# Substitutions in an antibody Fv against a Bacillaceae calcium-binding protein

Target, a calcium-binding protein from Bacillaceae (possibly one domain of it): MLNITKDLTDEFDIGRNWISIIQESVTFPFKAEVGDWQEWGSPVQEGDQVKVHRIDDFYDNLYGLIVNTRLGRKKYHLPLVDLEPIDLSKEQAAVIDDYKVWFSNR

Starting Fv: VH: QVQLVQSGAEVKKPGASVKVSCKASGYSLTGYRIHWVRQAPGQGLEWMGWIIFKFDLKNYTQMFQGRVTMTRDTSISTAYMEVSRLRSDDTAVYYCAREDTQQSHPFAMDVWGKGTTVTVSS VL: QSALTQPPSASGSPGQSVTISCTGTSSDIGKYKYVSWYQQHPGKAPKLMIYEVSKRPSGVPDRFSGSKSGNTASLTVSGLQAEDEADYYCSSLVGRPQIVFGGGTKLTVL

Predicted structure:
């Protein structure tokens, strides 16, 4: 049996704090372009434009923060780090960029 | 106490499909990635892909060329893996395994199902 | 190619130490710390022995240890016992984000 301890890392606490920061700072919904997305056979492809409706209250150890999006009429969960905002203000887009920089260096 | 319970053995003809289930016994798979790994008779382990149980977010190896579909049903804590257009060289034991996404030990498959034997023969 | 190379077999006498290598590339083992080792007895599911290069899950004896240097990870089994006779597989993260296994090493206890 694997009993990996409940060692909390600052990463998960910090990652969940980003949810609050982004929700308070960024207007939803917003449009984004899908960046480097490599799931083979995915209906969502690099260059697609999605509408980002909300951020999920969940931090994944691989993908970080997950957002709920729409491509046309279909809903998709995508990592926020794989999205580039296209209709946010400069200040709001900077909040997303700051999150991405933190996630890259976590 | 912590188990992944897989569906029973299957015998299929070439060209058919098989869908294997993997159920958490008495707990939720929220917070886990479910991996699927197969092993042909006398061969090594071959990673097929994963699904993040909460989000239905998937990643498959390209080798299956769109023949593999991974899904889940959150209401019954069950993941599924389906292989279509079966060939004789798909004969293998198919394992599911879990990975905790909420701990600092990513890519550690800590609990494995017992495996589901799929035999493809005419 | 991102396949991990393991020797097909290894052996040792009871009480001795055996090291099993797992050689990859700068795109997998050389890049990521997410290297695991699995033990598989005949007819059984694999069991996680080492994760994150060198960490042991609860219940795995401390005579199992892991390390890596450059593109090569190693599993060392010290104080070899009869029940250690099994197949051993390494795995590593590769690319975004897939997992690759080594070909396996059959460990024989002489």
């Amino acid at each position: 049996m694997l009993n990996i301890t409940k060692d909390l890392t600052d990463e998960f606490d910090i990652g969940r704090n980003w949810i609050s920061i982004i929700q308070e700072s960024v207007t939803f919904p917003f449009k984004a372009e899908v960046g480097d997305w490599q799931e083979w056979g995915s209906p969502v492809q690099e260059g697609d434009q999605v509408k980002v409706h909300r951020i999920d209250d969940f931090y994944d150890n691989l993908y970080g923060l997950i957002v709920n999006t729409r491509l046309g009429r279909k809903k998709y969960h995508l990592p926020l780090v794989d999205l580039e905002p296209i209709d946010l203000s400069k200040e709001q887009a900077a909040v997303i960029d700051d999150y991405k920089v933190w996630f890259s260096n976590r | 106490q912590v188990q992944l319970v897989q569906s029973g053995a299957e015998v299929k003809k070439p060209g058919a499909s098989v869908k294997v289930s993997c159920k958490a016994s008495g707990y939720s798979l929220t917070g886990y990635r479910i991996h699927w790994v197969r092993q042909a008779p006398g061969q090594g382990l071959e990673w097929m892909g994963w699904i993040i149980f909460k989000f239905d977010l998937k990643n498959y190896t390209q080798m299956f060329q769109g023949r593999v579909t991974m899904t889940r049903d959150t209401s019954i804590s069950t993941a599924y893996m389906e292989v279509s257009r079966l060939r004789s060289d798909d004969t293998a034991v198919y394992y599911c395994a879990r990975e905790d996404t909420q701990q600092s030990h990513p890519f550690a498959m800590d609990v494995w199902g017992k495996g589901t034997t799929v035999t493809v023969s005419s | 190619q991102s396949a991990l190379t393991q020797p097909p077999s290894a052996s040792g006498s009871p009480g001795q130490s055996v090291t099993i290598s797992c050689t990859g590339t700068s795109s997998d083992i050389g890049k990521y710390k997410y290297v695991s080792w699995y033990q598989q007895h005949p007819g059984k599911a694999p069991k996680l022995m080492i994760y994150e290069v060198s960490k042991r899950p609860s219940g795995v004896p401390d005579r199992f240890s892991g390390s890596k240097s450059g593109n090569t990870a190693s599993l060392t089994v010290s104080g070899l016992q009869a029940e250690d006779e099994a197949d051993y597989y390494c795995s590593s993260l590769v690319g975004r984000p897939q997992i690759v296994f080594g070909g396996g090493t059959k460990l024989t206890v002489l």

The site consisted mostly of target loops, centred on Asp56 to Tyr63, with Asp36 to Trp40, Ile66, His77 and Asp82 nearby. Binder residues are prefixed H: (heavy) or L: (light), numbered sequentially along each chain; target residues have no prefix.

All structures and outcomes here came from computation, with no assay behind them. The baseline was the best design so far.

## Trial 1

H:Thr30→Ile was paired with L:Pro97→Tyr. The threonine had no consistent target contact, and the proline only grazed Leu62 and Tyr63.

The calculation favored the pair, which became the baseline. L:Tyr97 lay against Tyr63 and hydrogen-bonded to Asp82, while H:Trp50 gained packing and a hydrogen bond with Tyr63. H:Ile30 made no lasting contact. Tyrosine's ring and hydroxyl plausibly suited this mixed aromatic and acidic patch, but its contribution was not isolated.

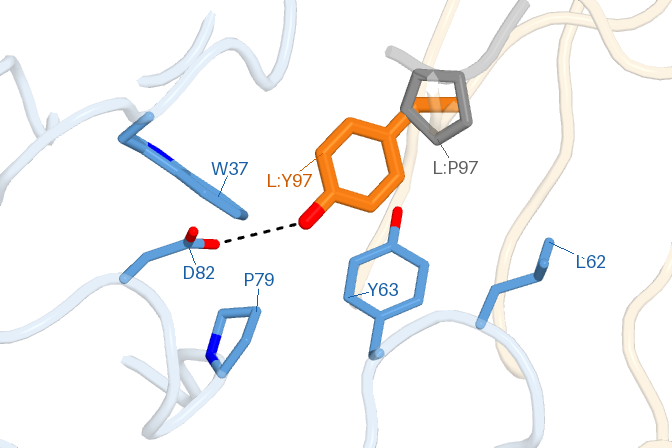
L:Pro97→Tyr near Leu62, Tyr63 and Asp82, with the old side chain gray, the new one orange and target residues blue. In every panel, a dashed line is a polar contact in that particular model; the description keeps to bonds found in a majority of the models.

## Trial 2

H:Asn59→Trp replaced a CDR-H2 residue that lightly brushed Gln38, Glu39, Trp40 and Tyr63.

It was disfavored. The indole rested against Gln38, but H:Trp50 lost its hydrogen bond to Tyr63, suggesting that the added bulk disturbed a useful neighbour.

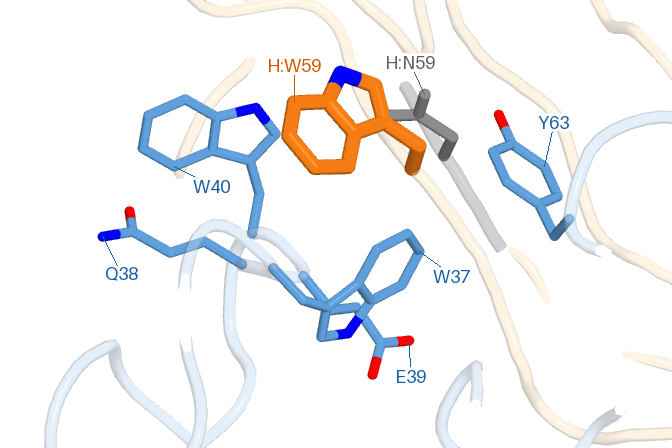
H:Asn59→Trp beside Gln38, Glu39, Trp40 and Tyr63.

## Trial 3

H:Ser104→Asn changed a CDR-H3 residue in marginal contact with Asp10 and Phe12.

The calculation was indifferent, and the baseline stayed. Asparagine only skimmed Glu11 and Phe12, so exchanging small polar groups at this edge probably mattered little.

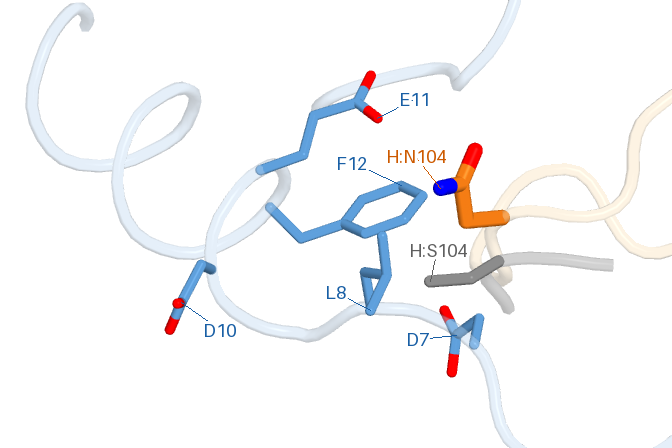
H:Ser104→Asn near Asp10, Glu11 and Phe12.

## Trial 4

H:Arg33→Lys came with H:Leu57→Gly. The CDR-H1 arginine formed a salt bridge with Asp60, hydrogen-bonded to Asn61 and leaned on Leu62. The CDR-H2 leucine sat against Trp37 and Tyr63.

This pair was strongly disfavored, and the Fv could not be placed reliably. Lysine keeps the charge but lacks arginine's flat, multi-donor head, and glycine offers the aromatic rings no side chain. Either loss could have been responsible.

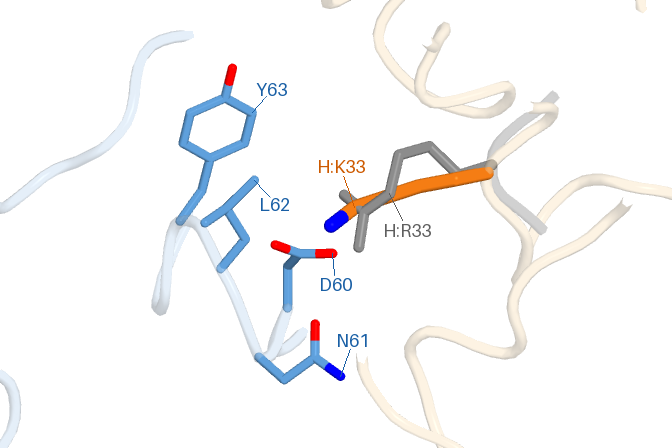
H:Arg33→Lys with Asp60, Asn61, Leu62 and Tyr63.

## Trial 5

H:Gly31→Thr and H:Phe107→Trp were tried together. The glycine just reached Phe58, while the CDR-H3 phenylalanine contacted Leu62.

The calculation came down heavily against them. H:Thr31 found no stable partner, H:Trp107 still met Leu62, and L:Arg96 gained a salt bridge with Asp36. However, the H:Arg33 hydrogen bond to Asn61 disappeared, as did H:Trp50's packing with Leu62 and H:Leu57's with Tyr63. One or both larger residues may have displaced the central contacts.

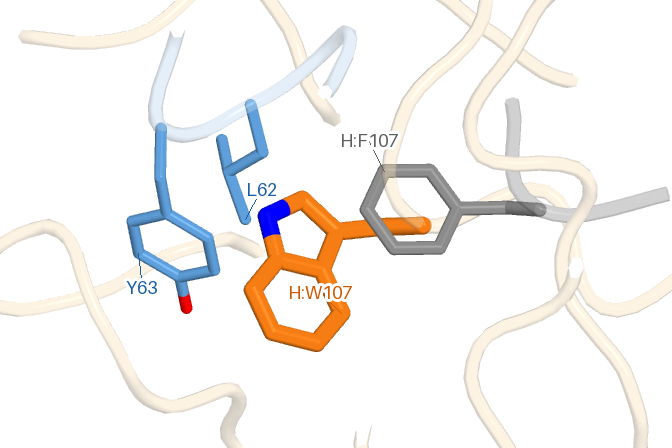
H:Phe107→Trp next to Leu62 and Tyr63.

## Trial 6

L:Arg96→Trp replaced the CDR-L3 side chain that formed a salt bridge with Asp82.

The substitution was disfavored. Tryptophan settled against Gln38 and L:Tyr97 gained contact with Leu62, but the salt bridge went, along with the L:Tyr97–Asp82 and H:Trp50–Tyr63 hydrogen bonds and H:Phe107's contact with Leu62. This acidic patch apparently suited a cation better than a large neutral ring.

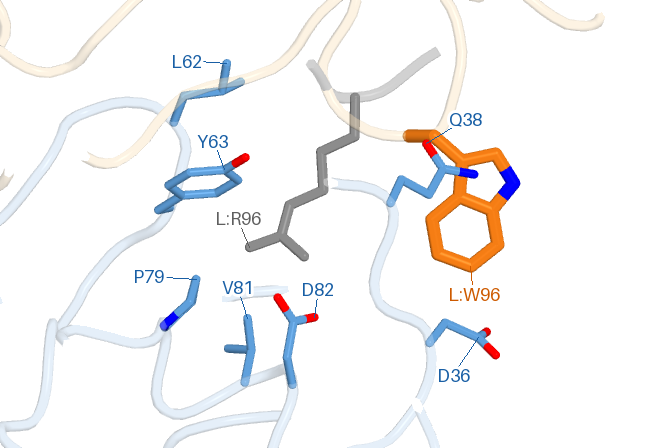
L:Arg96→Trp among Asp36, Gln38 and Asp82.

## Trial 7

H:Leu57→Ser accompanied H:Pro106→Thr. The leucine lay against Trp37 and Tyr63, and the CDR-H3 proline against Asn61.

The combination was sharply disfavored, leaving no trustworthy model of the complex. As in trial 4, hydrophobic bulk had been removed from H:57. That pointed to the leucine mattering, although both trials included another substitution.

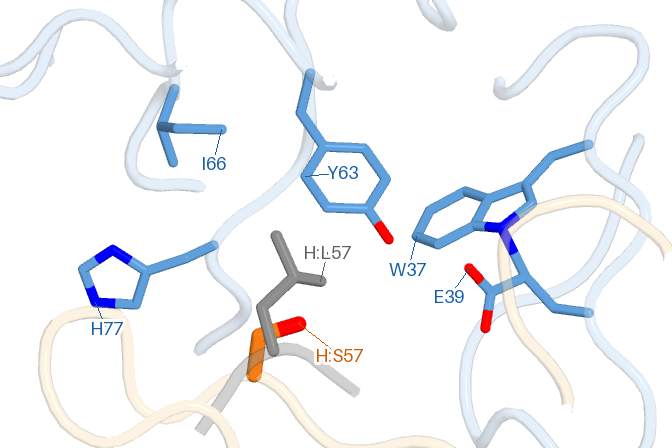
H:Leu57→Ser near Trp37, Tyr63 and Ile66.

## Trial 8

H:Ile52→Phe and H:Phe55→Ser both altered CDR-H2. The isoleucine touched Tyr63, and the phenylalanine nestled among Asp56, Phe58, Ile66 and His77.

They were disfavored by a wide margin, and no dependable binding arrangement emerged. Serine could have left the phenylalanine's pocket empty, or a ring at H:52 could have crowded Tyr63.

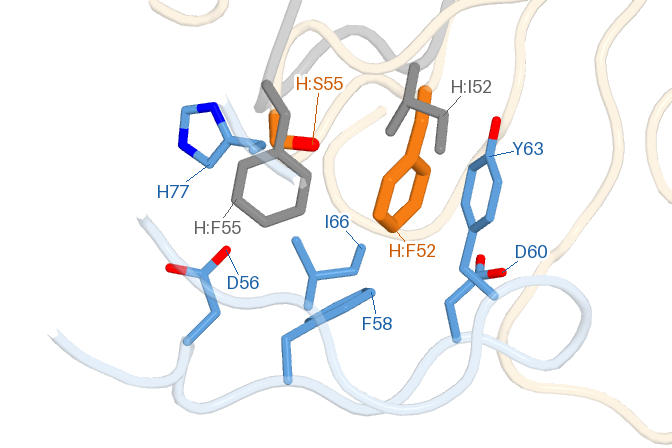
H:Ile52→Phe and H:Phe55→Ser with Asp56, Phe58, Tyr63, Ile66 and His77.

## Trial 9

H:Ser104→Thr was combined with the reversion L:Tyr97→Pro. The serine grazed Asp10 and Phe12; the tyrosine engaged Tyr63 and Asp82.

The calculation showed no real preference, so the baseline was retained. H:Thr104 met Leu8 and Phe12, and L:Pro97 met Leu62, while the L:Arg96 salt bridge and H:Leu57's contact with Trp37 were lost. The new packing may have offset those losses, or the tyrosine may have contributed less in trial 1 than its contacts suggested.

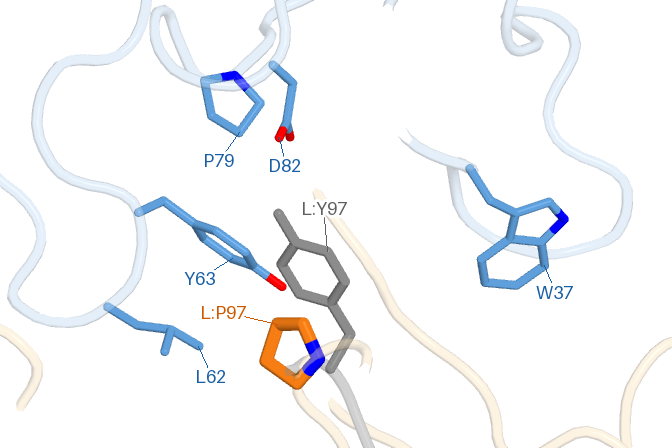
L:Tyr97→Pro near Leu62, Tyr63 and Asp82.

## Trial 10

H:Arg33→Leu went in with H:Thr101→Asn. The arginine engaged Asp60, Asn61 and Leu62, while the CDR-H3 threonine lightly touched Phe12 and Phe58 through Asn61.

The pair was heavily disfavored, with the Fv's placement left uncertain. Leucine cannot reproduce arginine's polar bonds, a likely cost, though asparagine might also have upset the loop facing Asn61.

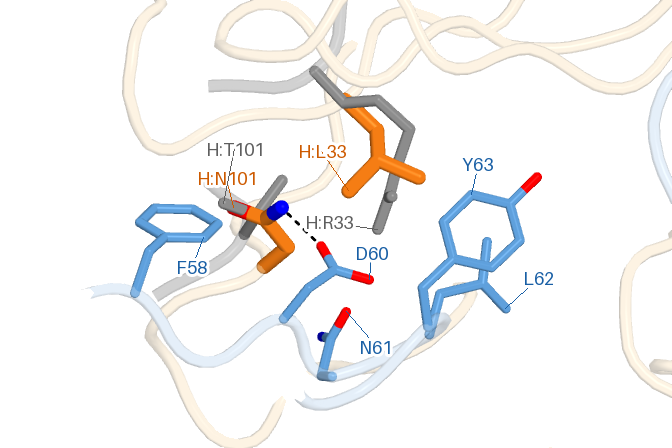
H:Arg33→Leu and H:Thr101→Asn around Phe58, Asp60, Asn61 and Leu62.

## Trial 11

H:Gln102→Phe and H:Pro106→Gln both changed CDR-H3. The original glutamine lay against Phe58 and hydrogen-bonded to the Tyr59 backbone; the proline touched Asn61.

The calculation disfavored this version. H:Phe102 held no consistent contact and H:Gln106 only brushed Asp60 and Asn61, although H:Lys58 gained contact with Glu39. Losing the amide that bonded to Tyr59 was a plausible cause, inseparable here from the proline's replacement.

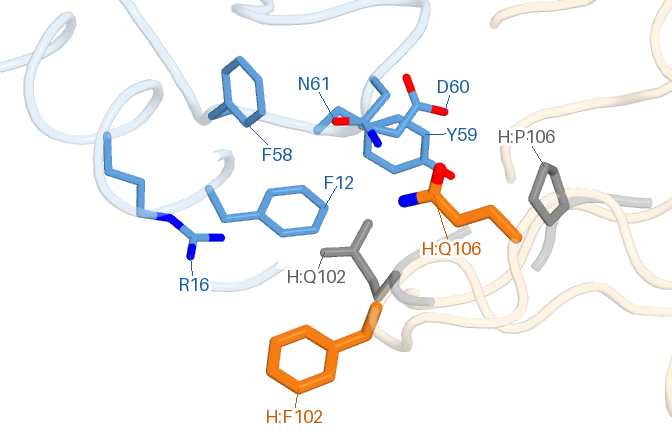
H:Gln102→Phe and H:Pro106→Gln near Phe58, Tyr59, Asp60 and Asn61.

## Trial 12

H:Phe55→Trp was paired with H:Thr101→Ala. The phenylalanine sat among Asp56, Phe58, Ile66 and His77, and the threonine skimmed Phe12 and Phe58 through Asn61.

The result was strongly disfavored. Yet tryptophan kept those partners, reached Asp60 and hydrogen-bonded to Asp56, while alanine retained most of the threonine's light contacts. The contacts did not explain this outcome.

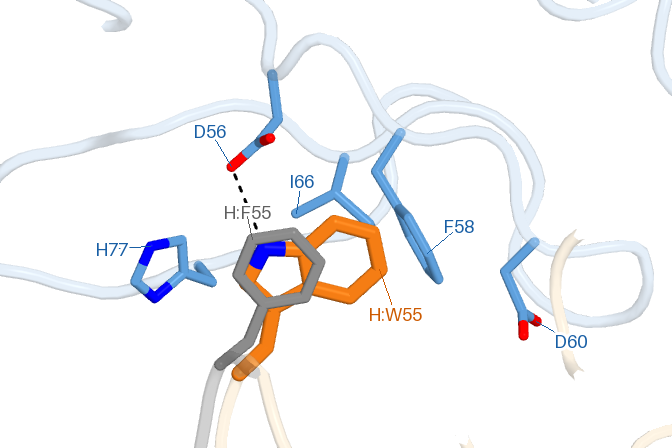
H:Phe55→Trp among Asp56, Phe58, Asp60, Ile66 and His77.

## Trial 13

H:Pro106→Ile, on its own, replaced the proline resting against Asn61.

The calculation favored it, making this the baseline. Isoleucine reached both Asn61 and Leu62, while H:Phe107 lost contact with Leu62. Extra nonpolar reach or release of proline's backbone constraint could have helped. The earlier threonine and glutamine variants, each carrying another substitution, could not distinguish these explanations.

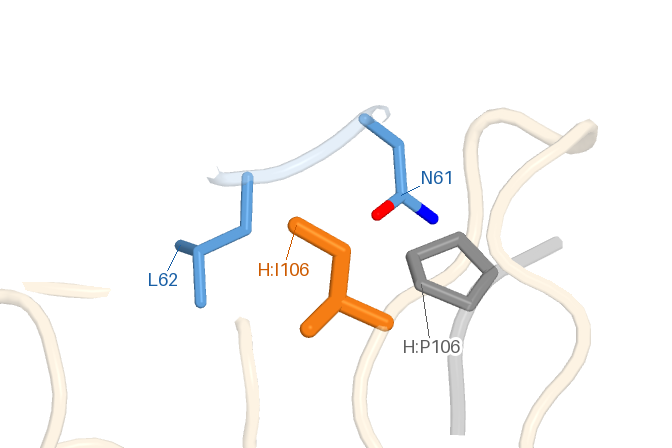
H:Pro106→Ile beside Asn61 and Leu62.

## Trial 14

H:Ile52→Val came with H:Phe107→Ile. The original isoleucine touched Tyr63, and the phenylalanine now had no lasting target contact.

This pair was favored and carried forward. Valine kept the Tyr63 contact, H:Ile107 grazed Leu62, and L:Tyr97 lost a contact with Trp37. Smaller side chains may have eased crowding, consistent with the larger ones in trials 5 and 8, but neither substitution was tested alone.

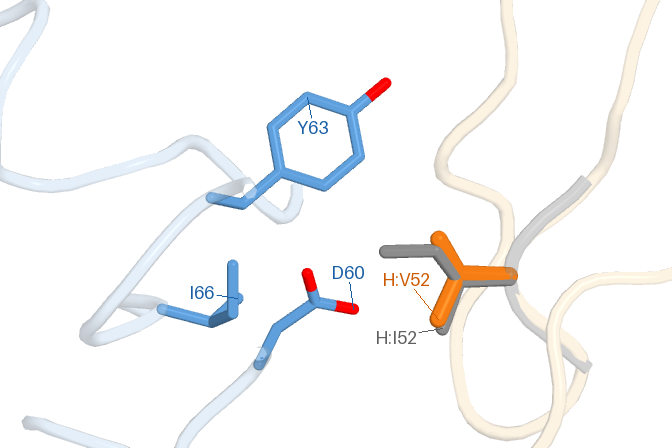
H:Ile52→Val near Asp60, Tyr63 and Ile66.

## Trial 15

H:Ile106→His changed a residue whose backbone hydrogen-bonded to Asn61 in the current baseline.

The calculation treated the two as roughly equivalent, and isoleucine stayed. Histidine only brushed Asn61, while L:Tyr97 regained contact with Trp37. This tolerance suggested that trial 13's gain did not strictly require an aliphatic side chain.

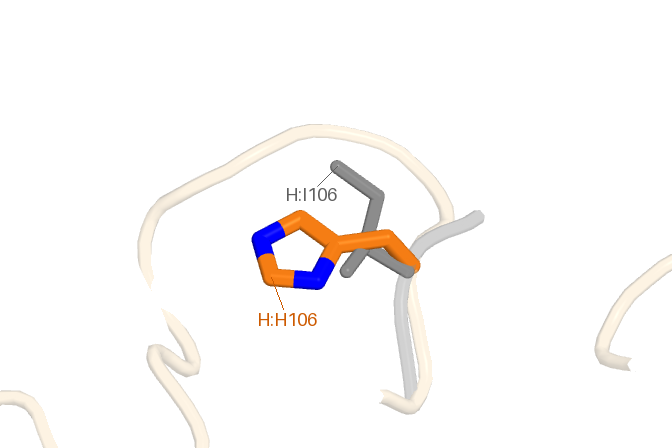
H:Ile106→His, with no target residue near enough to be drawn.

## The best design and what the target wants

Best design, from trial 14: VH: QVQLVQSGAEVKKPGASVKVSCKASGYSLIGYRIHWVRQAPGQGLEWMGWIVFKFDLKNYTQMFQGRVTMTRDTSISTAYMEVSRLRSDDTAVYYCAREDTQQSHIIAMDVWGKGTTVTVSS VL: QSALTQPPSASGSPGQSVTISCTGTSSDIGKYKYVSWYQQHPGKAPKLMIYEVSKRPSGVPDRFSGSKSGNTASLTVSGLQAEDEADYYCSSLVGRYQIVFGGGTKLTVL

It carried H:Thr30→Ile, H:Ile52→Val, H:Pro106→Ile, H:Phe107→Ile and L:Pro97→Tyr. The calculation favored it greatly over the start, and its predicted interface was confident.

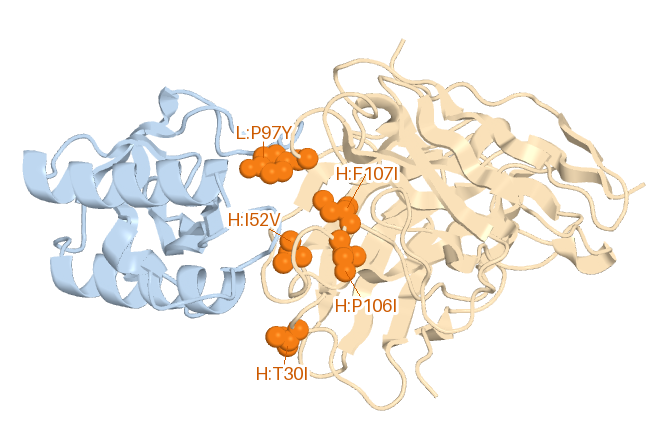
The final complex, with the target pale blue, the binder pale orange and side chains that differ from the start as orange spheres.

The predictions favor a binder that grips the Phe58 to Tyr63 loop with both polar and nonpolar groups. On the polar side, that means H:Arg33 facing Asp60 and Asn61, L:Arg96 facing Asp82, an amide at H:102 for the Tyr59 backbone, and CDR-H3 backbone bonds to Asn61. On the nonpolar side, it means H:Trp50 over Leu62 and Tyr63, H:Phe55 between Phe58, Ile66 and His77, and H:Leu57 against Trp37 and Tyr63. Compact aliphatic residues suit H:52 and H:107, and isoleucine or histidine suits H:106. L:Tyr97 fits Tyr63 and Asp82 but may be replaceable, and H:104 tolerates small polar residues.

The predictions argue against tryptophan at H:59 or L:96. With less certainty, because the substitutions came in pairs, they also argue against shrinking H:Leu57, enlarging H:52 or H:107, and replacing H:Arg33, H:Phe55, H:Thr101 or H:Gln102.